Antibody Fv variants against a bacterial copper chaperone

The target was a bacterial copper chaperone with this sequence: MTITLTVNGMNCGHCTQTITKAIMAIDAKATVETDIPSKTVKVSTEVDREKISAAVVDAGYDVLSIV

The starting binder was an antibody Fv with these heavy and light chains: VH: EVQLVESGGGLVQPGGSLRLSCAASGFTISGKWMNWVRQAPGKGLEWVGEILKLGYNVTTHYAESVKGRFTISRDDSKNSLYLQMNSLKTEDTAVYYCARNDIKDEDDDDENYHVNPWGQGTTVTVSS VL: DIVMTQTPLSLSVTPGQPASISCKSSQSVLFRKGKYLLNWVLQKPGQSPQRLIYEASNRDSGVPDRFSGSGSGTDFTLKISRVEAEDVGVYYCMQGMGLPTFGQGTKLEIK

Co-folded model of the target and the binder:
Amino acid sequence: MTITLTVNGMNCGHCTQTITKAIMAIDAKATVETDIPSKTVKVSTEVDREKISAAVVDAGYDVLSIV
Amino acid sequence: EVQLVESGGGLVQPGGSLRLSCAASGFTISGKWMNWVRQAPGKGLEWVGEILKLGYNVTTHYAESVKGRFTISRDDSKNSLYLQMNSLKTEDTAVYYCARNDIKDEDDDDENYHVNPWGQGTTVTVSS
Amino acid sequence: DIVMTQTPLSLSVTPGQPASISCKSSQSVLFRKGKYLLNWVLQKPGQSPQRLIYEASNRDSGVPDRFSGSGSGTDFTLKISRVEAEDVGVYYCMQGMGLPTFGQGTKLEIK
Repeated sequence: MTITLTVNGMNCGHCTQTITKAIMAIDAKATVETDIPSKTVKVSTEVDREKISAAVVDAGYDVLSIV
Repeated sequence: EVQLVESGGGLVQPGGSLRLSCAASGFTISGKWMNWVRQAPGKGLEWVGEILKLGYNVTTHYAESVKGRFTISRDDSKNSLYLQMNSLKTEDTAVYYCARNDIKDEDDDDENYHVNPWGQGTTVTVSS
Repeated sequence: DIVMTQTPLSLSVTPGQPASISCKSSQSVLFRKGKYLLNWVLQKPGQSPQRLIYEASNRDSGVPDRFSGSGSGTDFTLKISRVEAEDVGVYYCMQGMGLPTFGQGTKLEIK
């Protein structure tokens, strides 16, 4: 399942690292693609989209949308 | 001892290609932000791009001036970083450095996080 | 891109006297947990760059304690309490909050 999050505040490499680690903590097999210009995080996972979004919010970033 | 060694620089014509290598020792590049930074003759430092691998996840970012022409890659088995440079321009003439650029993670027990080494550089000259 | 502006661009200092270099960012470089992603890098004549200060105020291993970094938000300072001959070179500030960018450099000379 591929989920695309739009995330506010992801504007640096360390930001992408933090978000990726947060997602990997709830699904170690997740594939995470970040794109700073578009503010998107694409996640291939079998974990519920709500849990993915919550992990990103808990890491300190606003989730603006989920597709 | 933590060390980075660049190689592969040389003279190339505009439009040509060149591949730089960076061999790391004293630490494992997996899980670390590795960077390419360049310095044109008589100029300051300019960031080129960065790469991080976490598990299966590889993240790269590039300066706008090189995006689409340069590709950063890595080979964990050789503990090495690469910069593939295509469609080279005279403006790409510089000394190219690889560097580690991390911050301390609270879960990180890497004793060397206080040292972000830079290599000695390899010179790329793009000239007709 | 976050623009890093250094002042002065050149400094001539008598040995034993203090030196101060300012770095101003166009946007905040504050990351999570109060960390400022602001580094100071020295390039000595004929050498590759070497980091001195990370996260605005922390000295790297082997950096003398006459070097100190301070600042917050967008305004940062590198101070050398007593300049020595080995301190000559070009000092760069660098931010990691956005895609990394460097200041223009400050050339420190002994006079």

The site ran along a target helix from Gly13 to Met24 and included Asn11, Cys12, the Lys29 to Val32 stretch, Ile36 and Tyr61. At the start, heavy Trp33 and Ile103 and light Phe31 and Leu37 surrounded target His14, while heavy CDR-H2 covered the rest of the helix and the neighboring strand. All structures and binding changes described here came from computation, and none was observed experimentally. Residues are numbered sequentially along each chain.

Incorporating heavy Asn57 to Thr was predicted to leave affinity about the same. In CDR-H2, the asparagine lay against target Thr20, Thr31 and Val32 and hydrogen-bonded to the backbone of Ala30 and Val32. Threonine kept only the Thr20 and Val32 interactions. Elsewhere, heavy Trp33 lost target Gly13 and His14, and light Phe31 lost Cys15, but heavy Tyr56 gained contact with target Lys29, which may have compensated. The starting design remained the running best.

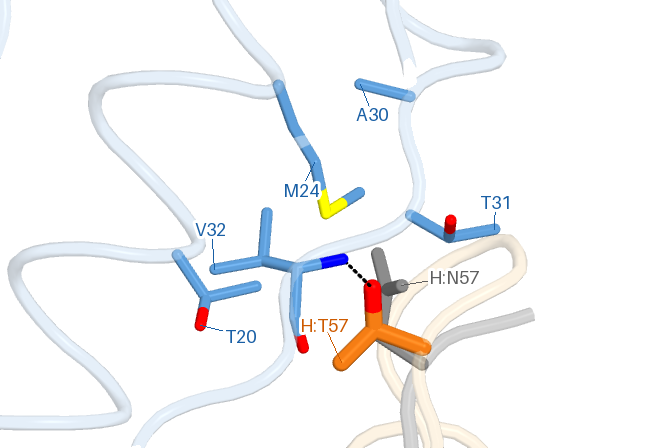
Heavy Asn57 to Thr is shown near target Thr20, Ala30, Thr31 and Val32, with the old side chain gray, the new one orange and target residues blue. Throughout, dashed lines are the polar contacts of just the one model drawn; only those that persist from model to model count as bonds in the text.

Heavy Gly31 to His with light Met97 to Val gave a worse predicted binder. The CDR-H1 glycine had grazed target Gln17, and the CDR-L3 methionine had grazed Asn11, Cys12 and Cys15. The mutant could not be placed reliably on the target, and neither mutation could be singled out as the cause.

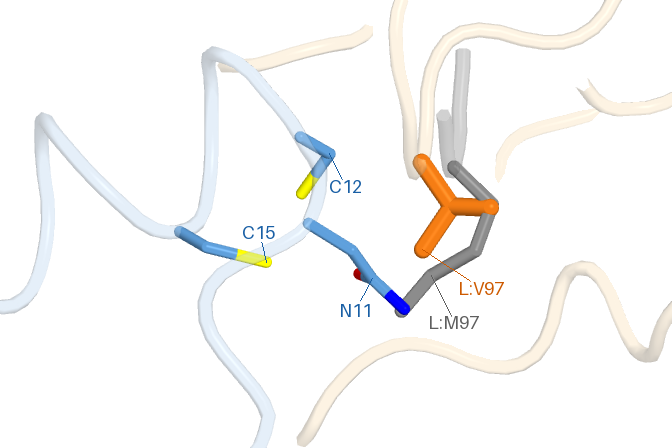
Light Met97 to Val is laid onto the earlier design's pose, beside target Asn11, Cys12 and Cys15.

Light Phe31 to Val with light Met97 to Lys was computed to be unfavorable for binding. The CDR-L1 phenylalanine had covered target Cys12, His14 and Cys15. Losing that ring, or putting a charge near the cysteines, could have been costly, but the mutant's binding geometry was too uncertain to tell.

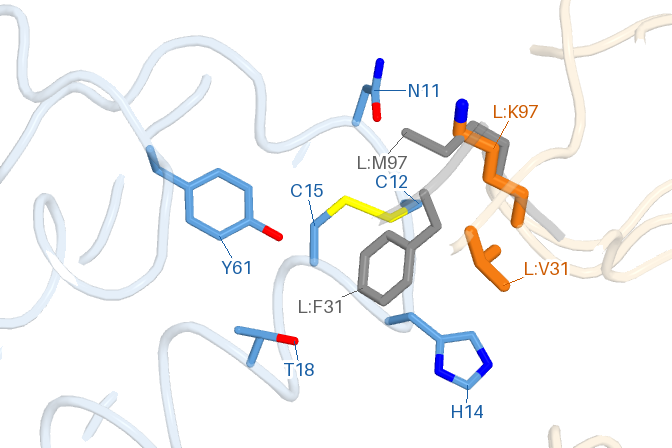
Light Phe31 to Val and Met97 to Lys are shown with target Asn11, Cys12, His14 and Cys15.

Incorporating heavy Leu54 to Trp was predicted to reduce affinity. This CDR-H2 leucine rested on the target helix at Thr20, Lys21 and Met24. No dependable arrangement emerged for the mutant, although the rigid indole was plausibly too large for a surface that accommodated leucine.

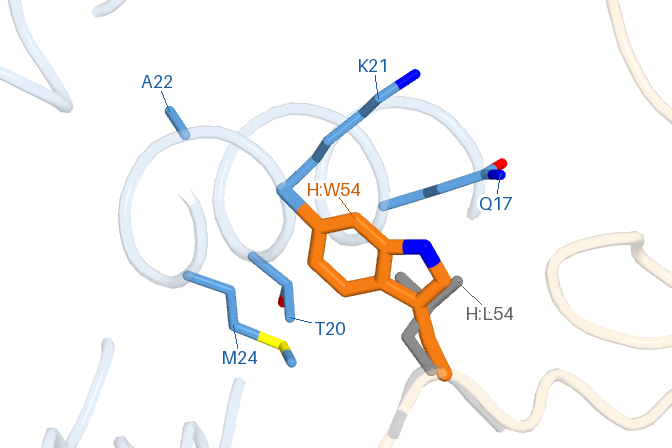
Heavy Leu54 to Trp is shown with target Thr20, Lys21 and Met24.

Light Met97 to Ala gave a better predicted binder and became the running best. Alanine retained faint contact with target Asn11 and Cys12 and no longer reached Cys15. No new contact explained the gain. A long, flexible side chain that contributed little may simply have been harder to accommodate than a methyl group.

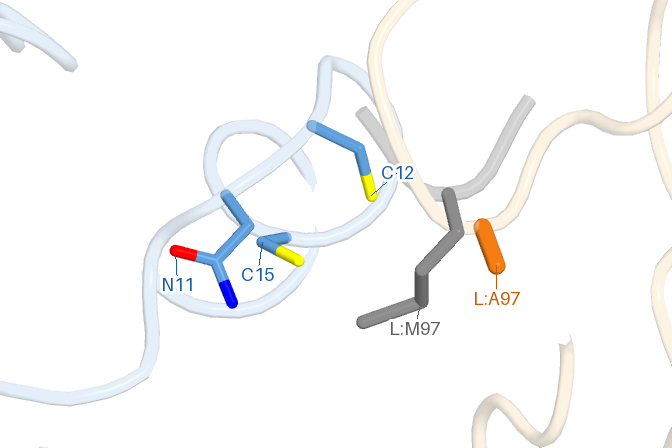
Light Met97 to Ala is shown with target Asn11, Cys12 and Cys15.

Light Gly98 to Ile was modelled as unfavorable for binding and was not kept. Both residues only brushed target Asn11 and Cys12, so the contacts did not account for the decline. Glycine allows backbone shapes that a branched residue resists, and CDR-L3 may have needed one of them.

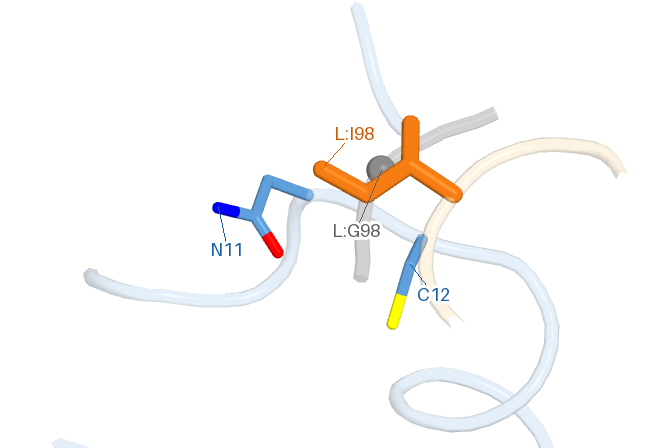
Light Gly98 to Ile is shown with target Asn11 and Cys12.

Incorporating heavy Trp33 to Asp was predicted to reduce affinity sharply. The CDR-H1 tryptophan had spanned target Gly13, His14 and Gln17 and hydrogen-bonded to Gln17. The mutant's position on the target was unresolved. Because glycine leaves the helix backbone exposed, a broad, flat ring probably suited this patch in a way that a short carboxylate could not.

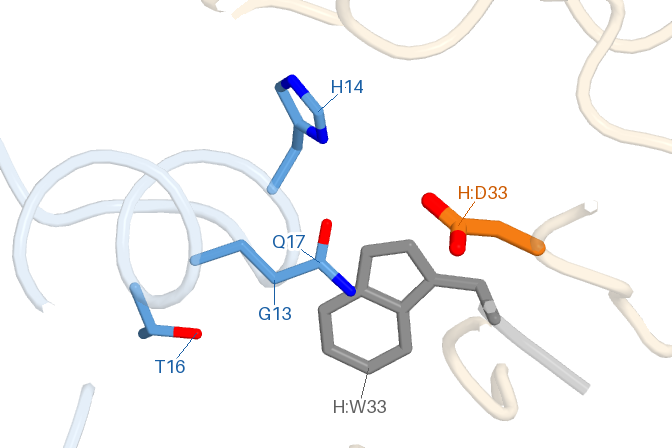
Heavy Trp33 to Asp is shown with target Gly13, His14 and Gln17.

Heavy Tyr56 to Ile yielded a better predicted binder and joined light Ala97 in the running best. The CDR-H2 tyrosine had made no consistent contact, whereas isoleucine lightly touched target Lys29, Ala30 and Thr31. The more compact side chain may have settled more readily where the target loop enters the strand.

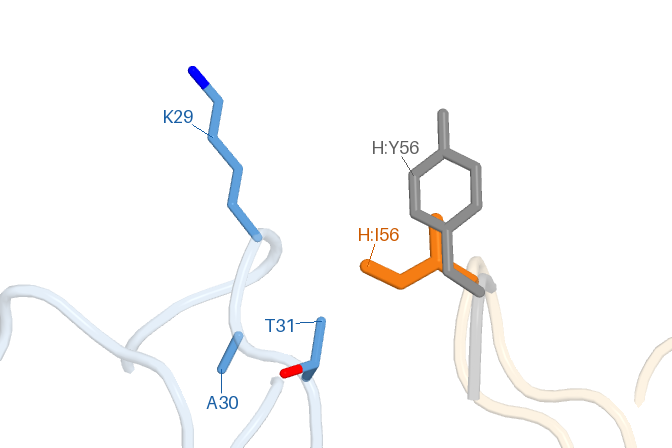
Heavy Tyr56 to Ile is shown with target Lys29, Ala30 and Thr31.

Light Gly98 to Leu was unfavorable for predicted binding. Leucine pressed against target Asn11, which glycine had only skimmed along with Cys12, yet the firmer contact brought no net benefit. Together with the isoleucine result, this suggested that the position needed glycine's small size or flexibility.

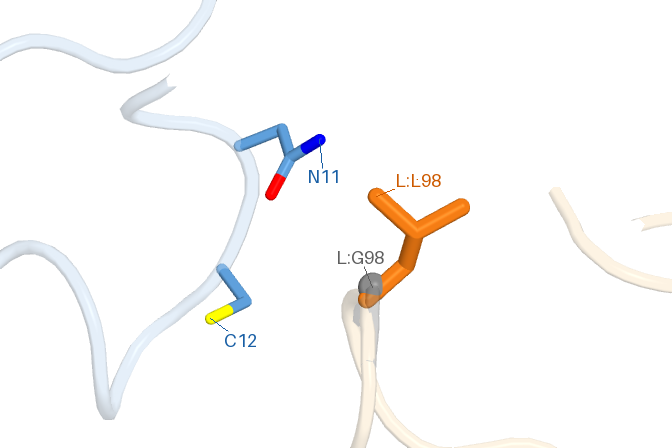
Light Gly98 to Leu is shown with target Asn11 and Cys12.

Incorporating heavy Ile56 to Lys was not expected to alter affinity appreciably. In place of isoleucine's faint contacts, lysine lay along target Thr31 and hydrogen-bonded to the Lys29 backbone. However, heavy Asn57 lost its contact with target Thr20, possibly cancelling the gain. Isoleucine stayed in the running best.

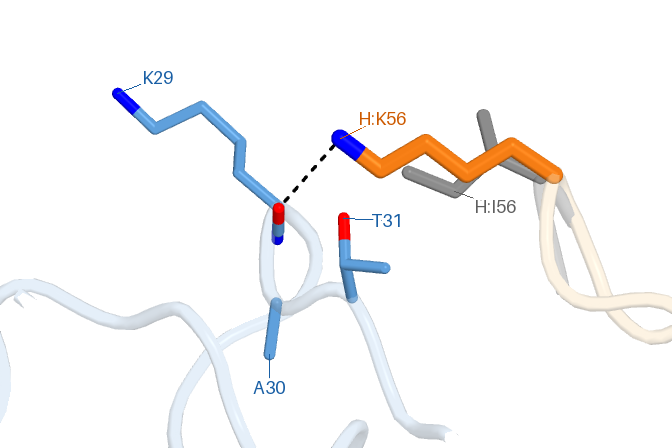
Heavy Ile56 to Lys is shown with target Lys29, Ala30 and Thr31.

Heavy Asn57 to Thr, now made alongside heavy Ile56 and light Ala97, gave a worse predicted binder. Threonine kept the hydrogen bond to the target Val32 backbone but lost the bond to Ala30 and the packing against Thr20, Thr31 and Val32. The same mutation had been about neutral earlier, perhaps because heavy Tyr56 was then available to compensate.

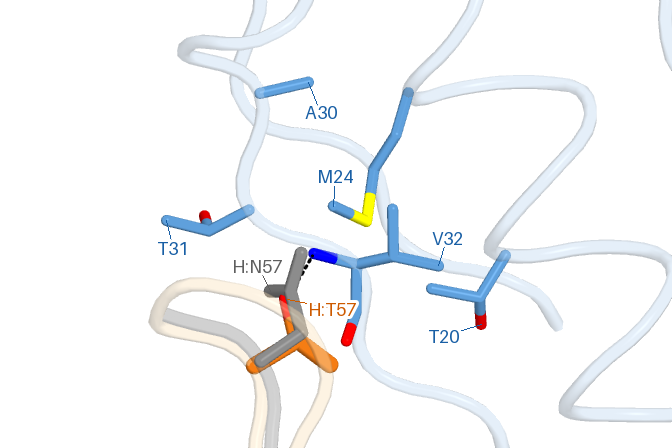
Heavy Asn57 to Thr is shown with target Thr20, Ala30, Thr31 and Val32.

Heavy Asp105 to Thr with light Gly98 to Ile was computed to be strongly unfavorable for binding. In CDR-H3, a salt bridge to target Lys21 gave way to a threonine contact with His14, while the light-chain isoleucine grazed Asn11, Cys12 and Gly13. Isoleucine alone had cost less in an earlier background, so losing the charge pair probably added to the penalty, although that mutation was never tested separately.

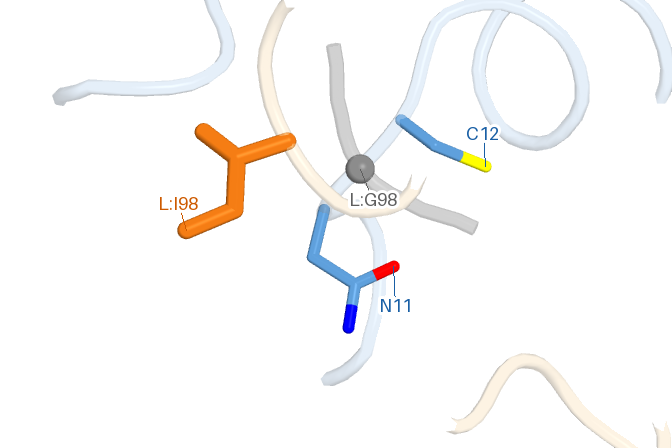
Light Gly98 to Ile is shown beside target Asn11 and Cys12.

Incorporating heavy Glu50 to Arg was predicted to reduce affinity greatly. The CDR-H2 glutamate had made only marginal contact with target Gly13, too little to explain the result, and the mutant could not be positioned with confidence. A longer side chain of opposite charge may have crowded the interface or disturbed the antibody's own loops.

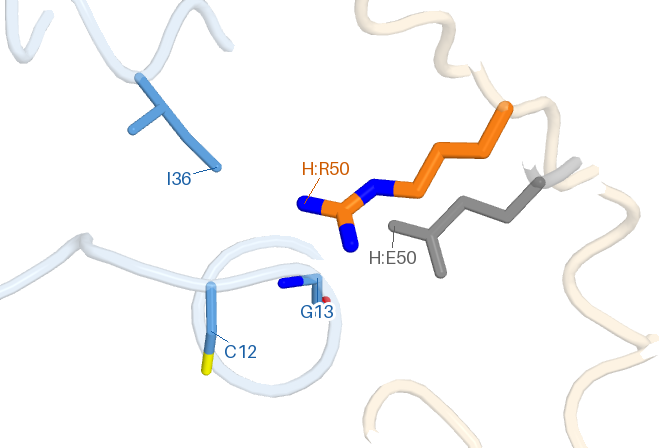
Heavy Glu50 to Arg is shown with target Cys12, Gly13 and Ile36.

Heavy Gly31 to Met with light Gly96 to Phe produced a better predicted binder, and both mutations entered the running best. Heavy Met31 gave up glycine's slight contact with target Gln17 and formed no stable replacement. In CDR-L3, where glycine had scarcely reached target Cys12 and His14, phenylalanine packed against His14. An aromatic ring beside the imidazole was a plausible source of the gain, but no mutant separated the two changes.

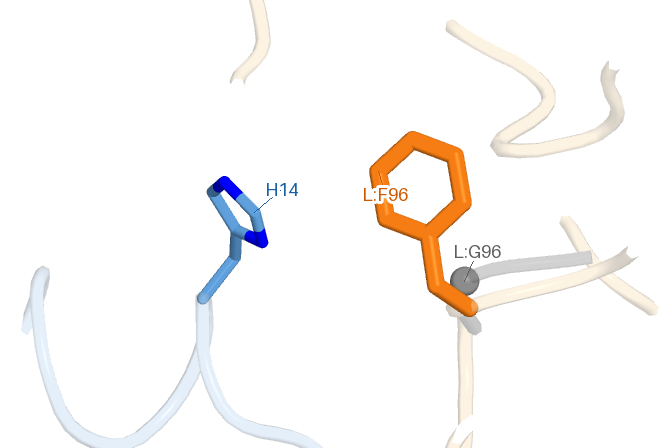
Light Gly96 to Phe is shown with target His14.

Heavy Trp33 to Pro with heavy Gly55 to Arg was modelled as highly unfavorable for binding. Proline still met target His14 but lost Gly13 and Gln17, including the hydrogen bond. In CDR-H2, arginine leaned on target Met24, which glycine had only brushed, while heavy Leu54 lost Met24 and heavy Leu52 gained Gly13. The result echoed the earlier replacement of the tryptophan, though the arginine could also have contributed.

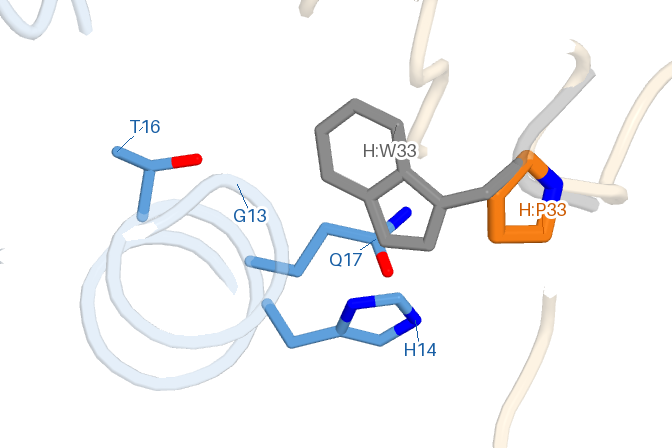
Heavy Trp33 to Pro is shown with target Gly13, His14 and Gln17.

Incorporating heavy Ile103 to His with light Phe31 to Gln was predicted to reduce affinity. The CDR-H3 histidine contacted target His14, as isoleucine had. Glutamine exchanged the ring's packing on target Cys12, His14 and Cys15 for a hydrogen bond to His14, and heavy Trp33 also lost contact with His14. Polar partners seemed a poor substitute for nonpolar enclosure here, although the share of each mutation was unknown.

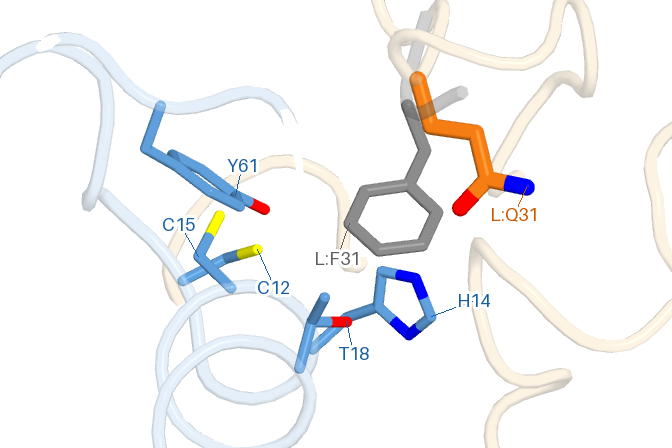
Light Phe31 to Gln is shown with target Cys12, His14 and Cys15.

The best design overall combined heavy Gly31 to Met and Tyr56 to Ile with light Gly96 to Phe and Met97 to Ala. It was predicted to bind far better than the start, and its interface, in which heavy Ile56 rested on target Thr31, was modelled with moderate confidence.

Its sequence was: VH: EVQLVESGGGLVQPGGSLRLSCAASGFTISMKWMNWVRQAPGKGLEWVGEILKLGINVTTHYAESVKGRFTISRDDSKNSLYLQMNSLKTEDTAVYYCARNDIKDEDDDDENYHVNPWGQGTTVTVSS VL: DIVMTQTPLSLSVTPGQPASISCKSSQSVLFRKGKYLLNWVLQKPGQSPQRLIYEASNRDSGVPDRFSGSGSGTDFTLKISRVEAEDVGVYYCMQFAGLPTFGQGTKLEIK

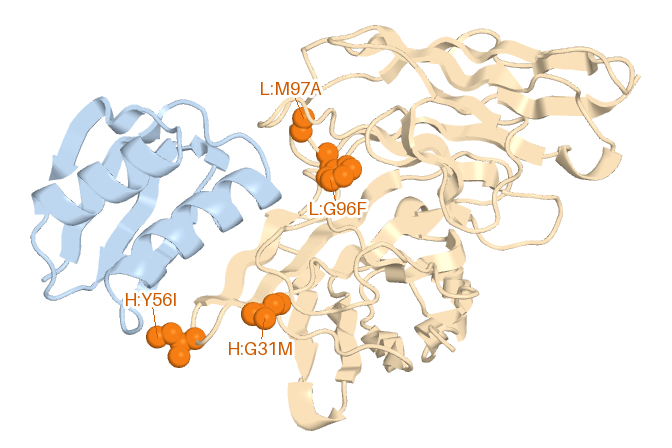
The whole final complex is shown with the target pale blue, the binder pale orange and the side chains that differ from the start as orange spheres.

Taken together, the predictions favored aromatic and aliphatic side chains around target His14, supplied by heavy Trp33 and Ile103 and light Phe31 and Phe96. The evidence was clearest for heavy Trp33, which also hydrogen-bonded to target Gln17, since the others were changed only in pairs. Farther along the helix, they favored a medium-sized hydrophobic residue at heavy position 54 and probably an acidic one at heavy 105, opposite target Lys21. At the strand, heavy Asn57 supplied hydrogen bonds to the target backbone, while heavy 56 did better with isoleucine than tyrosine and about equally well with lysine. Near target Asn11 and Cys12, small residues were preferred, namely alanine at light 97 and glycine at light 98. The predictions argued against adding bulk there or at heavy 54, replacing heavy Glu50 with arginine, removing the heavy Trp33 ring, or trading the packing around target His14 for polar contacts.